The target was small ribosomal subunit protein uS11c, or possibly one domain of it: MAKSIRKINLRKGKRRIPRGVTHIQASFNNTIITVTDVRGQVVSWSSAGACGFKGTKKSTPFAAQTAAENAIRILIDQGMKQAEVMISGPGPGRDTALRAIRRSGVVLSYVRDVTPIPHNGCRPPKKRRV

The starting nanobody, numbered sequentially along its chain, was: QVQLVESGGGLVQAGGSLRLSCAASGSISRFPIMGWYRQAPGKQREVVATSIGDSYIYYADSVKGRFTISRDNDKNTVDLQMNNLKPEDTADYYCRAGGEDDYGRQGDYWGQGTQVTVSS

Computed backbone of the complex, before any changes:
Amino acid sequence: MAKSIRKINLRKGKRRIPRGVTHIQASFNNTIITVTDVRGQVVSWSSAGACGFKGTKKSTPFAAQTAAENAIRILIDQGMKQAEVMISGPGPGRDTALRAIRRSGVVLSYVRDVTPIPHNGCRPPKKRRV
Amino acid sequence: QVQLVESGGGLVQAGGSLRLSCAASGSISRFPIMGWYRQAPGKQREVVATSIGDSYIYYADSVKGRFTISRDNDKNTVDLQMNNLKPEDTADYYCRAGGEDDYGRQGDYWGQGTQVTVSS
């Protein structure tokens, strides 16, 4: 344990990921955070379930915060300074996961909502009300 | 207790097409993360295509416009349609999937690979 000066962190200097892409999948039942490098390789991921939250607790904002912190921590250790963020889904963890990433010290260069929109959508009927 | 099995590899002439398929079986019924990687002899494994959820797809620059990833969540499969194949596409192709089991345990799974050889 101790303070070995040759901790793995120093040895990881060859694998630097200064920019990454963070994917937030915020469903009603779970929040999943996936981090890739800019070449699309998945580097790290976490979820509320993987962090030990069960049942209805998986759908809480706190569970989403925990999942985001776990996923991004690995990339911060690898030198990540900037991230693009892709957000999908209307779940309750959506905003708290984003805030957790922002608090991690990573600069958010781009945030995009990529939620699929069901086609329920003929235009509203053309009714003019006066 | 998750197995990923690739199929569809083989020998094909340059300019030809192949469709790779990956089927998942075991204790995880849905994978939010699926993708295809490849490794040519003597080279490092590289990402070919990644699908994250239903809304994000990444392709390596070397395959953009020629390869298409698609998934079927009901069958738990992910396919890679490979068109206009080139000798440089010769490699072992591996399916990768990430998900969690009923107990919330994360898994990051790889198939055994299927070989693609593109001859001139």
């Amino acid at each position: 344990m101790a303070k070995s000066i040759r901790k793995i962190n120093l040895r990881k200097g060859k694998r630097r990921i200064p920019r990454g892409v963070t994917h937030i999948q915020a469903s009603f039942n779970n929040t999943i955070i996936t981090v890739t490098d800019v070449r699309g390789q998945v580097v790290s991921w976490s979820s509320a379930g993987a962090c030990g939250f069960k049942g209805t607790k998986k759908s809480t904002p706190f569970a989403a915060q925990t999942a985001a912190e776990n996923a991004i921590r690995i990339l911060i250790d690898q030198g990540m300074k900037q991230a693009e963020v892709m957000i999908s889904g209307p779940g309750p963890g959506r905003d708290t996961a984003l805030r957790a990433i922002r608090r991690s010290g990573v600069v958010l260069s781009y945030v995009r909502d990529v939620t699929p929109i069901p086609h329920n959508g003929c235009r509203p009927p053309k009714k003019r009300r006066v | 207790q998750v197995q990923l099995v690739e199929s569809g590899g083989g020998l094909v002439q340059a300019g030809g097409s192949l469709r790779l398929s990956c089927a998942a079986s075991g204790s995880i019924s849905r994978f939010p993360i699926m993708g295809w990687y490849r490794q040519a002899p003597g080279k490092q494994r590289e990402v070919v295509a990644t699908s994250i959820g239903d809304s994000y797809i990444y392709y390596a620059d070397s395959v953009k416009g020629r390869f298409t990833i698609s998934r079927d969540n009901d069958k738990n499969t992910v396919d890679l349609q490979m068109n206009n194949l080139k000798p440089e596409d010769t490699a072992d192709y591996y399916c990768r999937a990430g998900g969690e089991d009923d107990y919330g345990r994360q898994g990051d799974y790889w198939g055994q690979g299927t070989q693609v050889t593109v001859s001139s």

Every structure and outcome here was computed, and none was tested in the laboratory.

The first candidate carried p.Glu100Met in the binder's CDR3, where the glutamate hydrogen-bonded to target Asn30 and Ser47. Predicted binding was far weaker, and the starting design remained the running best. Methionine lay against target Gly49 and Ala50 instead, and this greasy contact was probably a poor substitute for the hydrogen bonds.

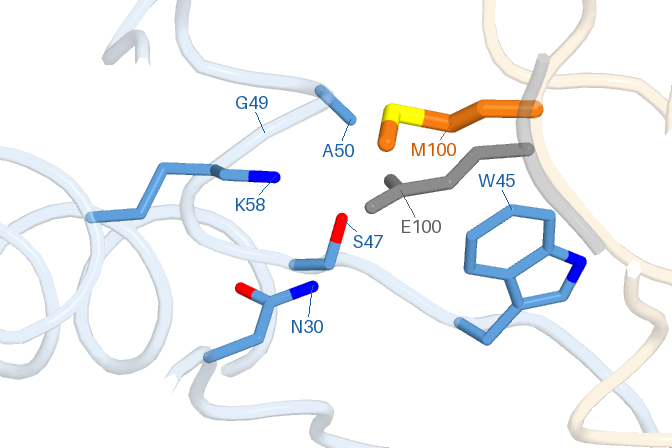
The p.Glu100Met site near target Asn30, Ser47, Gly49 and Ala50, with the old side chain gray, the new one orange and target residues blue. The close-ups each come from a single predicted structure, whose polar contacts are dashed; the text goes by what most predictions agree on, which may be fewer bonds.

In CDR1, p.Ile33Val shortened a side chain that rested on target Thr34 and Trp45. This candidate scored below the running best. Valine kept Thr34 and touched target Val42 but no longer reached Trp45, suggesting that contact with the large indole ring mattered.

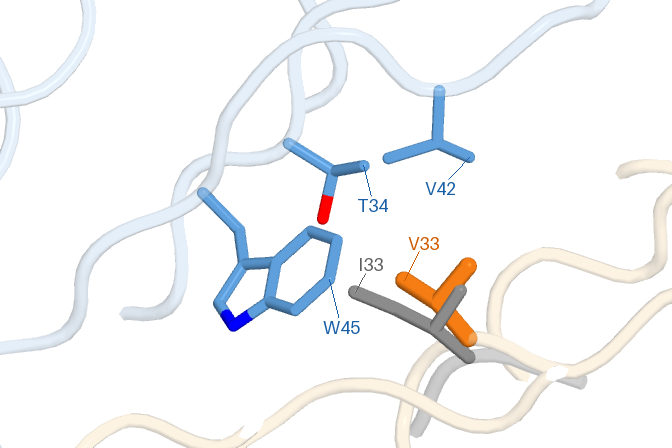
The p.Ile33Val site with target Thr34, Val42 and Trp45.

With p.Glu100Leu, a branched hydrocarbon replaced the binder's link to target Asn30 and Ser47. Predicted binding was probably weaker. Leucine leaned on target Ile32, and binder Val47 lost touch with target Gln41. Like methionine, leucine could not supply the glutamate's hydrogen bonds, a plausible cause.

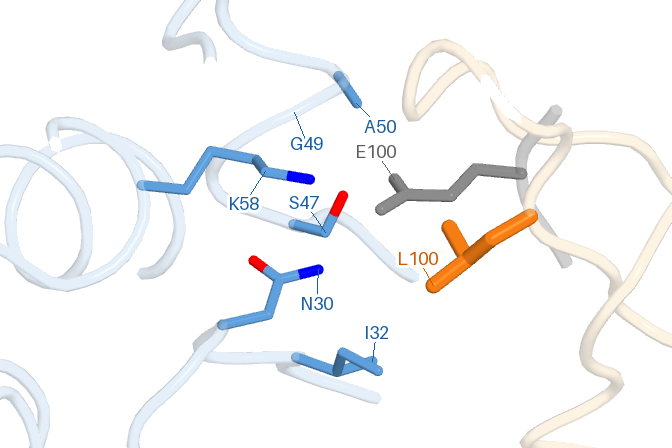
The p.Glu100Leu site with target Asn30, Ile32 and Ser47.

The replacement p.Gly99Glu added an acidic side chain where CDR3 only grazed target Trp45. It scored below the running best. Glutamate made just as little contact, so the interface offered no explanation, though the loop may have needed glycine's flexibility.

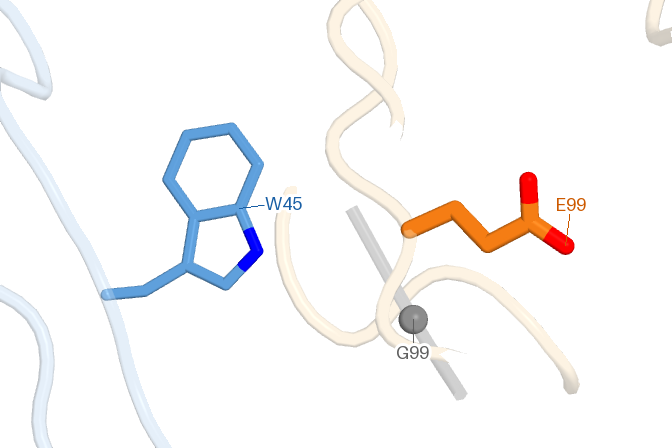
The p.Gly99Glu site beside target Trp45.

One position earlier, p.Gly98Val replaced another glycine that scarcely met target Trp45. Predicted binding became much weaker. Valine did settle against Trp45, but binder Arg96 lost its hydrogen bond to the backbone of target Val42. The added bulk may have disturbed the loop at a cost greater than the new contact was worth.

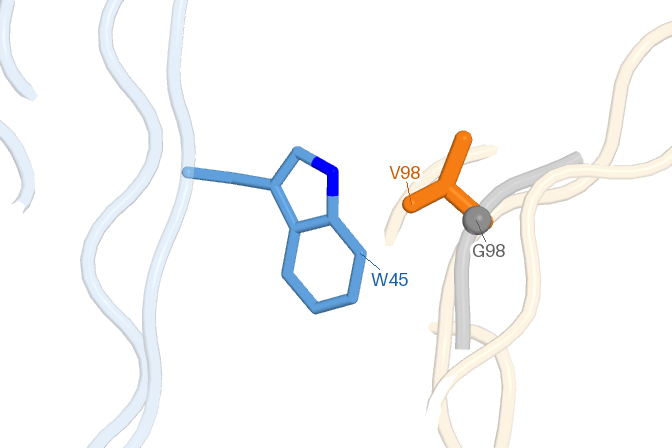
The p.Gly98Val site beside target Trp45.

Next came p.Gln106Glu, at a CDR3 residue that hydrogen-bonded to the backbone of target Trp45 and lay against Trp45 and Ala50. The candidate scored far below the running best. Only the Ala50 contact survived. Glutamate has nearly the same shape as glutamine, so its charge, or its inability to donate a hydrogen bond, was the likely problem.

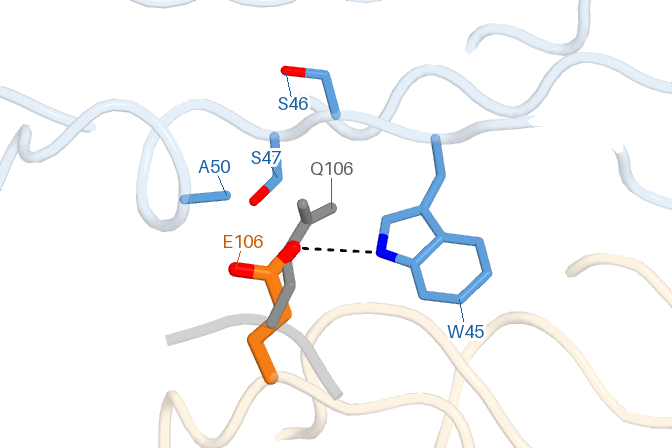
The p.Gln106Glu site with target Trp45 and Ala50.

At the base of CDR3, p.Arg96Met replaced the arginine that bonded to the backbone of target Val42. Predicted binding was far weaker. The nanobody could not be placed reliably, leaving no contacts to interpret, but losing a hydrogen-bond donor may have removed an anchor.

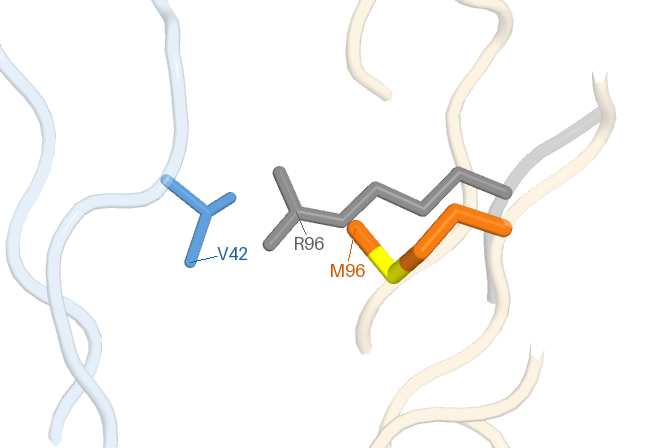
The p.Arg96Met site beside target Val42.

The replacement p.Glu100Arg reversed the charge of the binder residue that engaged target Asn30 and Ser47. It scored far below the running best, which was still the starting design. Its position on the target was uncertain. Arginine presumably could not accept hydrogen bonds as glutamate had, and nearby target Lys58 may have repelled it.

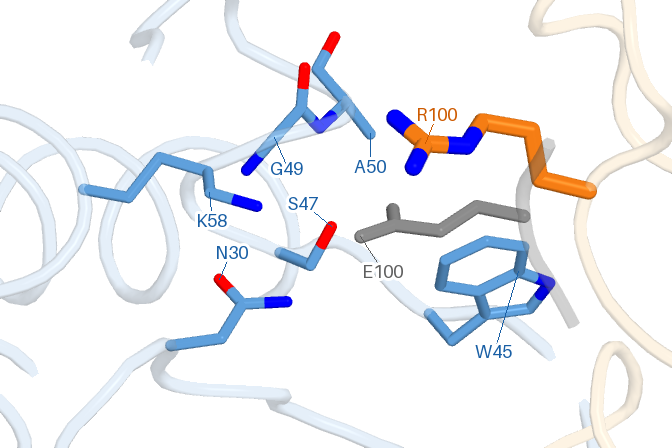
The p.Glu100Arg site with target Asn30, Ser47 and Lys58.

Back in CDR1, p.Ile33Trp enlarged the side chain lying on target Thr34 and Trp45. Predicted binding was stronger, and this candidate became the running best. Tryptophan kept both contacts and added target Val42, while binder Pro32 gained a backbone hydrogen bond to target Gln25 and contact with Trp45. The broad ring probably covered this largely nonpolar patch more fully.

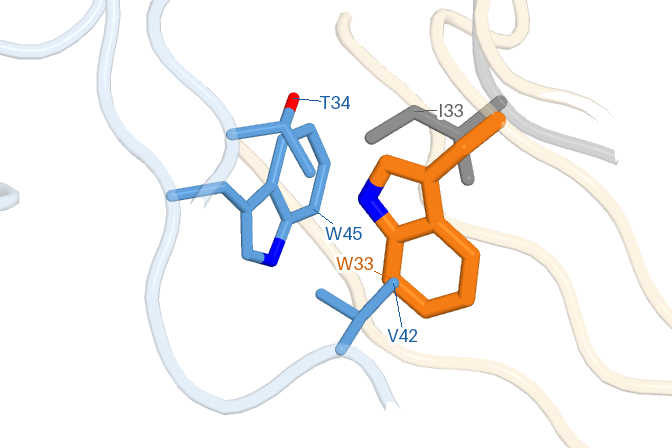
The p.Ile33Trp site with target Thr34, Val42 and Trp45.

On that background, p.Trp33Met exchanged the ring spanning target Thr34, Val42 and Trp45 for a flexible chain. The result scored far below the running best. Methionine touched only Val42, and binder Pro32 lost its bond to target Gln25. Binder Gly53 picked up a bond to Gln25 and binder Asp108 met Trp45, apparently without compensating. As with valine, position 33 had lost Trp45, a likely shared cause.

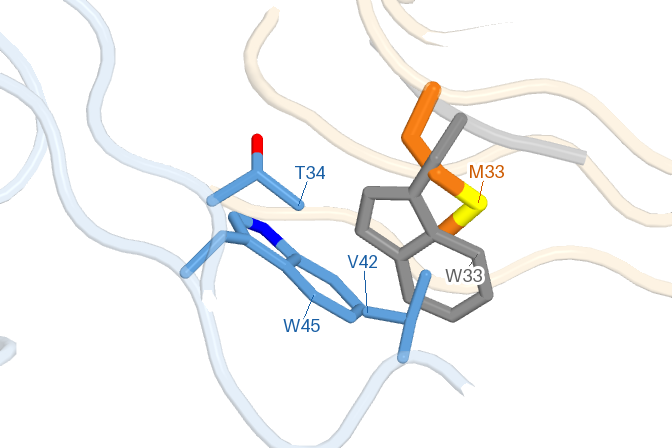
The p.Trp33Met site with target Thr34, Val42 and Trp45.

Next door, p.Pro32Glu replaced the proline that sat against target Ile32 and Trp45 and bonded through its backbone to target Gln25. Predicted binding was much weaker. Glutamate retained both surface contacts but not the bond. Binder Ser55 also left target Val114, although binder Glu100 gained contacts with target Gly49 and Ala50. Proline's rigidity may have held CDR1 in shape, and a charge may have suited these nonpolar neighbours poorly.

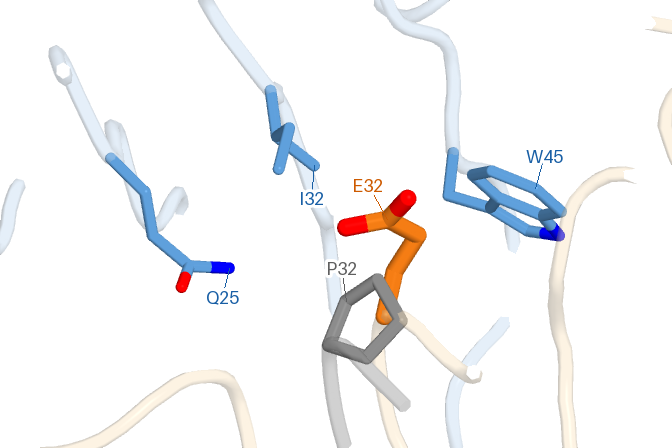
The p.Pro32Glu site with target Gln25, Ile32 and Trp45.

With p.Gln106Phe, an aromatic ring replaced a glutamine that now lay along target Trp45, Ser46 and Ala50. This scored below the running best. Phenylalanine kept only Trp45. Binder Pro32, Ile52 and Ser55 each lost a contact, while binder Asp54 and Asp108 each gained one, suggesting that the ring fitted less well and unsettled the wider interface.

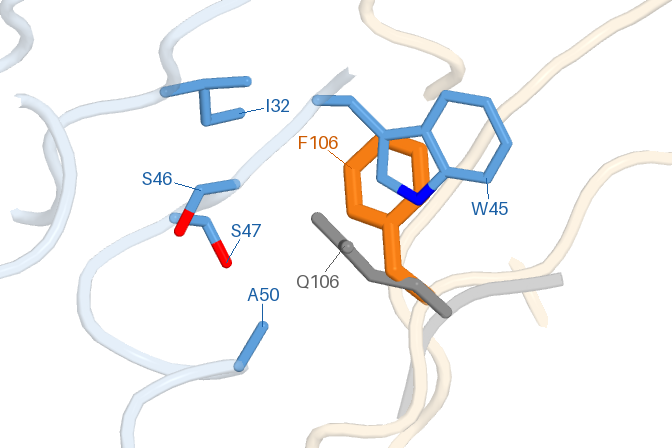
The p.Gln106Phe site with target Trp45, Ser46 and Ala50.

In CDR2, p.Ser55Thr added a methyl group to a residue touching target Val114 and Pro116. Predicted binding was essentially unchanged, and the running best kept its serine. Threonine made the same contacts, so the methyl seemed to be tolerated without adding anything.

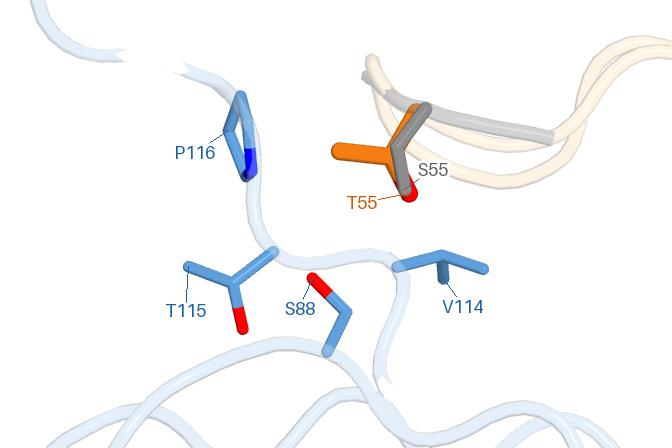
The p.Ser55Thr site with target Val114 and Pro116.

The adjacent replacement, p.Asp54Asn, neutralized a binder residue that only brushed target Pro116. This candidate scored above the running best and took its place, carrying both Trp33 and Asn54. Asparagine still hardly touched Pro116, and the changes lay elsewhere. Binder Glu100 gained a salt bridge to target Lys58, and both it and binder Gln106 bonded to the backbone of target Gly49. Binder Pro32 lost target Trp45, and binder Ile52 lost target Thr34. The new polar bonds may have driven the gain, but local contacts did not explain how they arose.

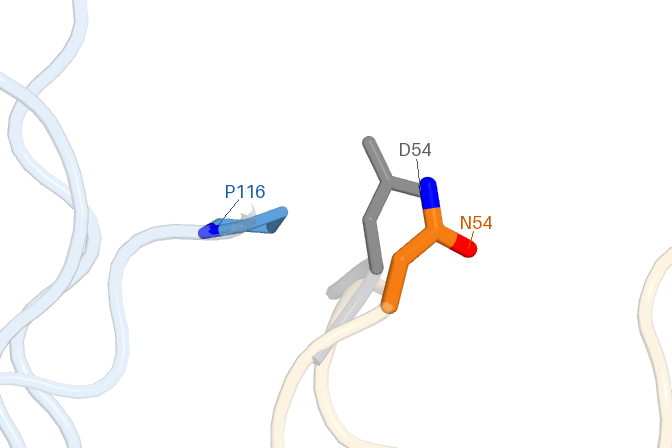
The p.Asp54Asn site beside target Pro116.

The replacement p.Arg96Lys kept the positive charge of a binder residue that touched target Val42 and bonded to its backbone. Predicted binding was weaker. Lysine found no stable partner, and the nanobody shifted, losing the bonds to target Gly49 and Lys58 while gaining contacts with target Trp45, Ser46 and Ser47. Together with the methionine result, this suggested a need for arginine's reach and hydrogen-bonding guanidinium group, beyond charge alone.

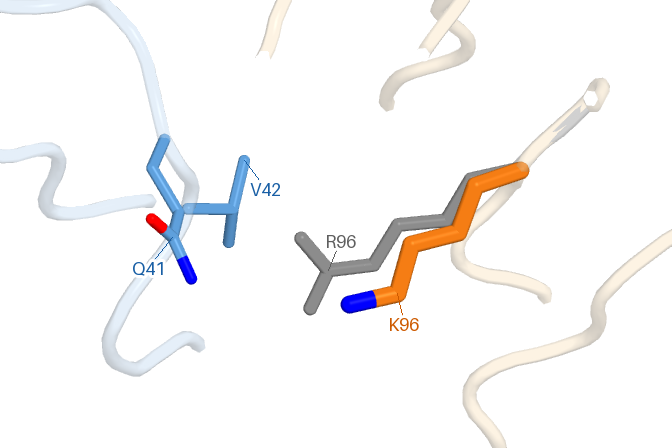
The p.Arg96Lys site with target Gln41 and Val42.

With p.Gln106Lys, a positive charge replaced the binder amide that lay against target Trp45 and Ala50 and bonded to the Gly49 backbone. It scored far below the running best. No dependable binding arrangement emerged. Since acidic and aromatic replacements had also lost ground, a neutral, polar side chain seemed the best fit.

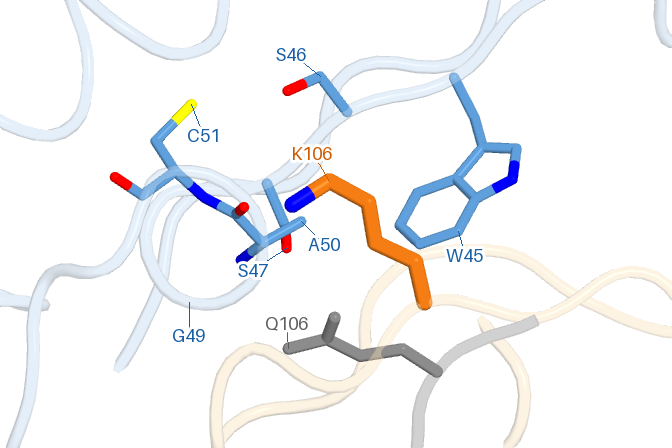
The p.Gln106Lys variant laid onto the earlier design's pose, with target Trp45, Gly49 and Ala50.

The overall best design combined p.Ile33Trp and p.Asp54Asn. It scored far above the starting nanobody, and its interface was predicted with confidence: QVQLVESGGGLVQAGGSLRLSCAASGSISRFPWMGWYRQAPGKQREVVATSIGNSYIYYADSVKGRFTISRDNDKNTVDLQMNNLKPEDTADYYCRAGGEDDYGRQGDYWGQGTQVTVSS

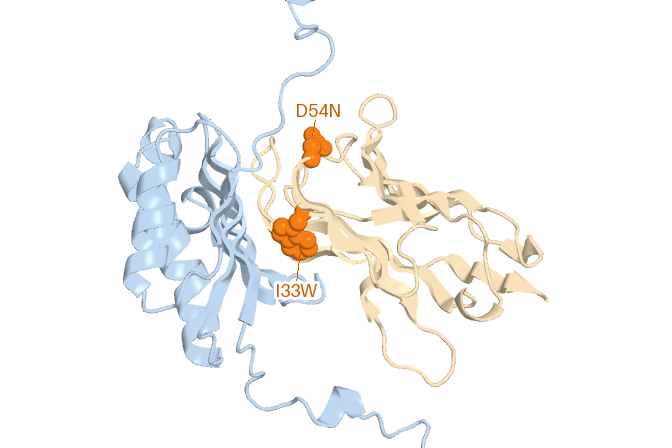
The whole final complex, with the target pale blue, the binder pale orange and the side chains that differ from the start as orange spheres.

For this target, the predictions favored a broad aromatic side chain at binder position 33, covering target Thr34, Val42 and Trp45, with proline beside it on target Ile32. In CDR3 they favored arginine at 96 for the target's Val42 backbone, glutamate at 100 for its Asn30, Ser47, Gly49 and Lys58, and glutamine at 106 for its Trp45, Gly49 and Ala50. In CDR2, neutral asparagine was preferred to aspartate at 54, and either serine or threonine served at 55.

Binder Tyr37, Val47, Thr50 and Tyr58 held the target loop from Arg39 to Gln41, and binder Ile52 and Tyr56 rested on target His23, but these positions were never varied. The predictions argued against smaller side chains at 33, glutamate at 32, nonpolar or positive residues at 100, and charges or an aromatic ring at 106. They also disfavored methionine or lysine at 96 and added bulk at glycines 98 and 99, even where it made a new contact.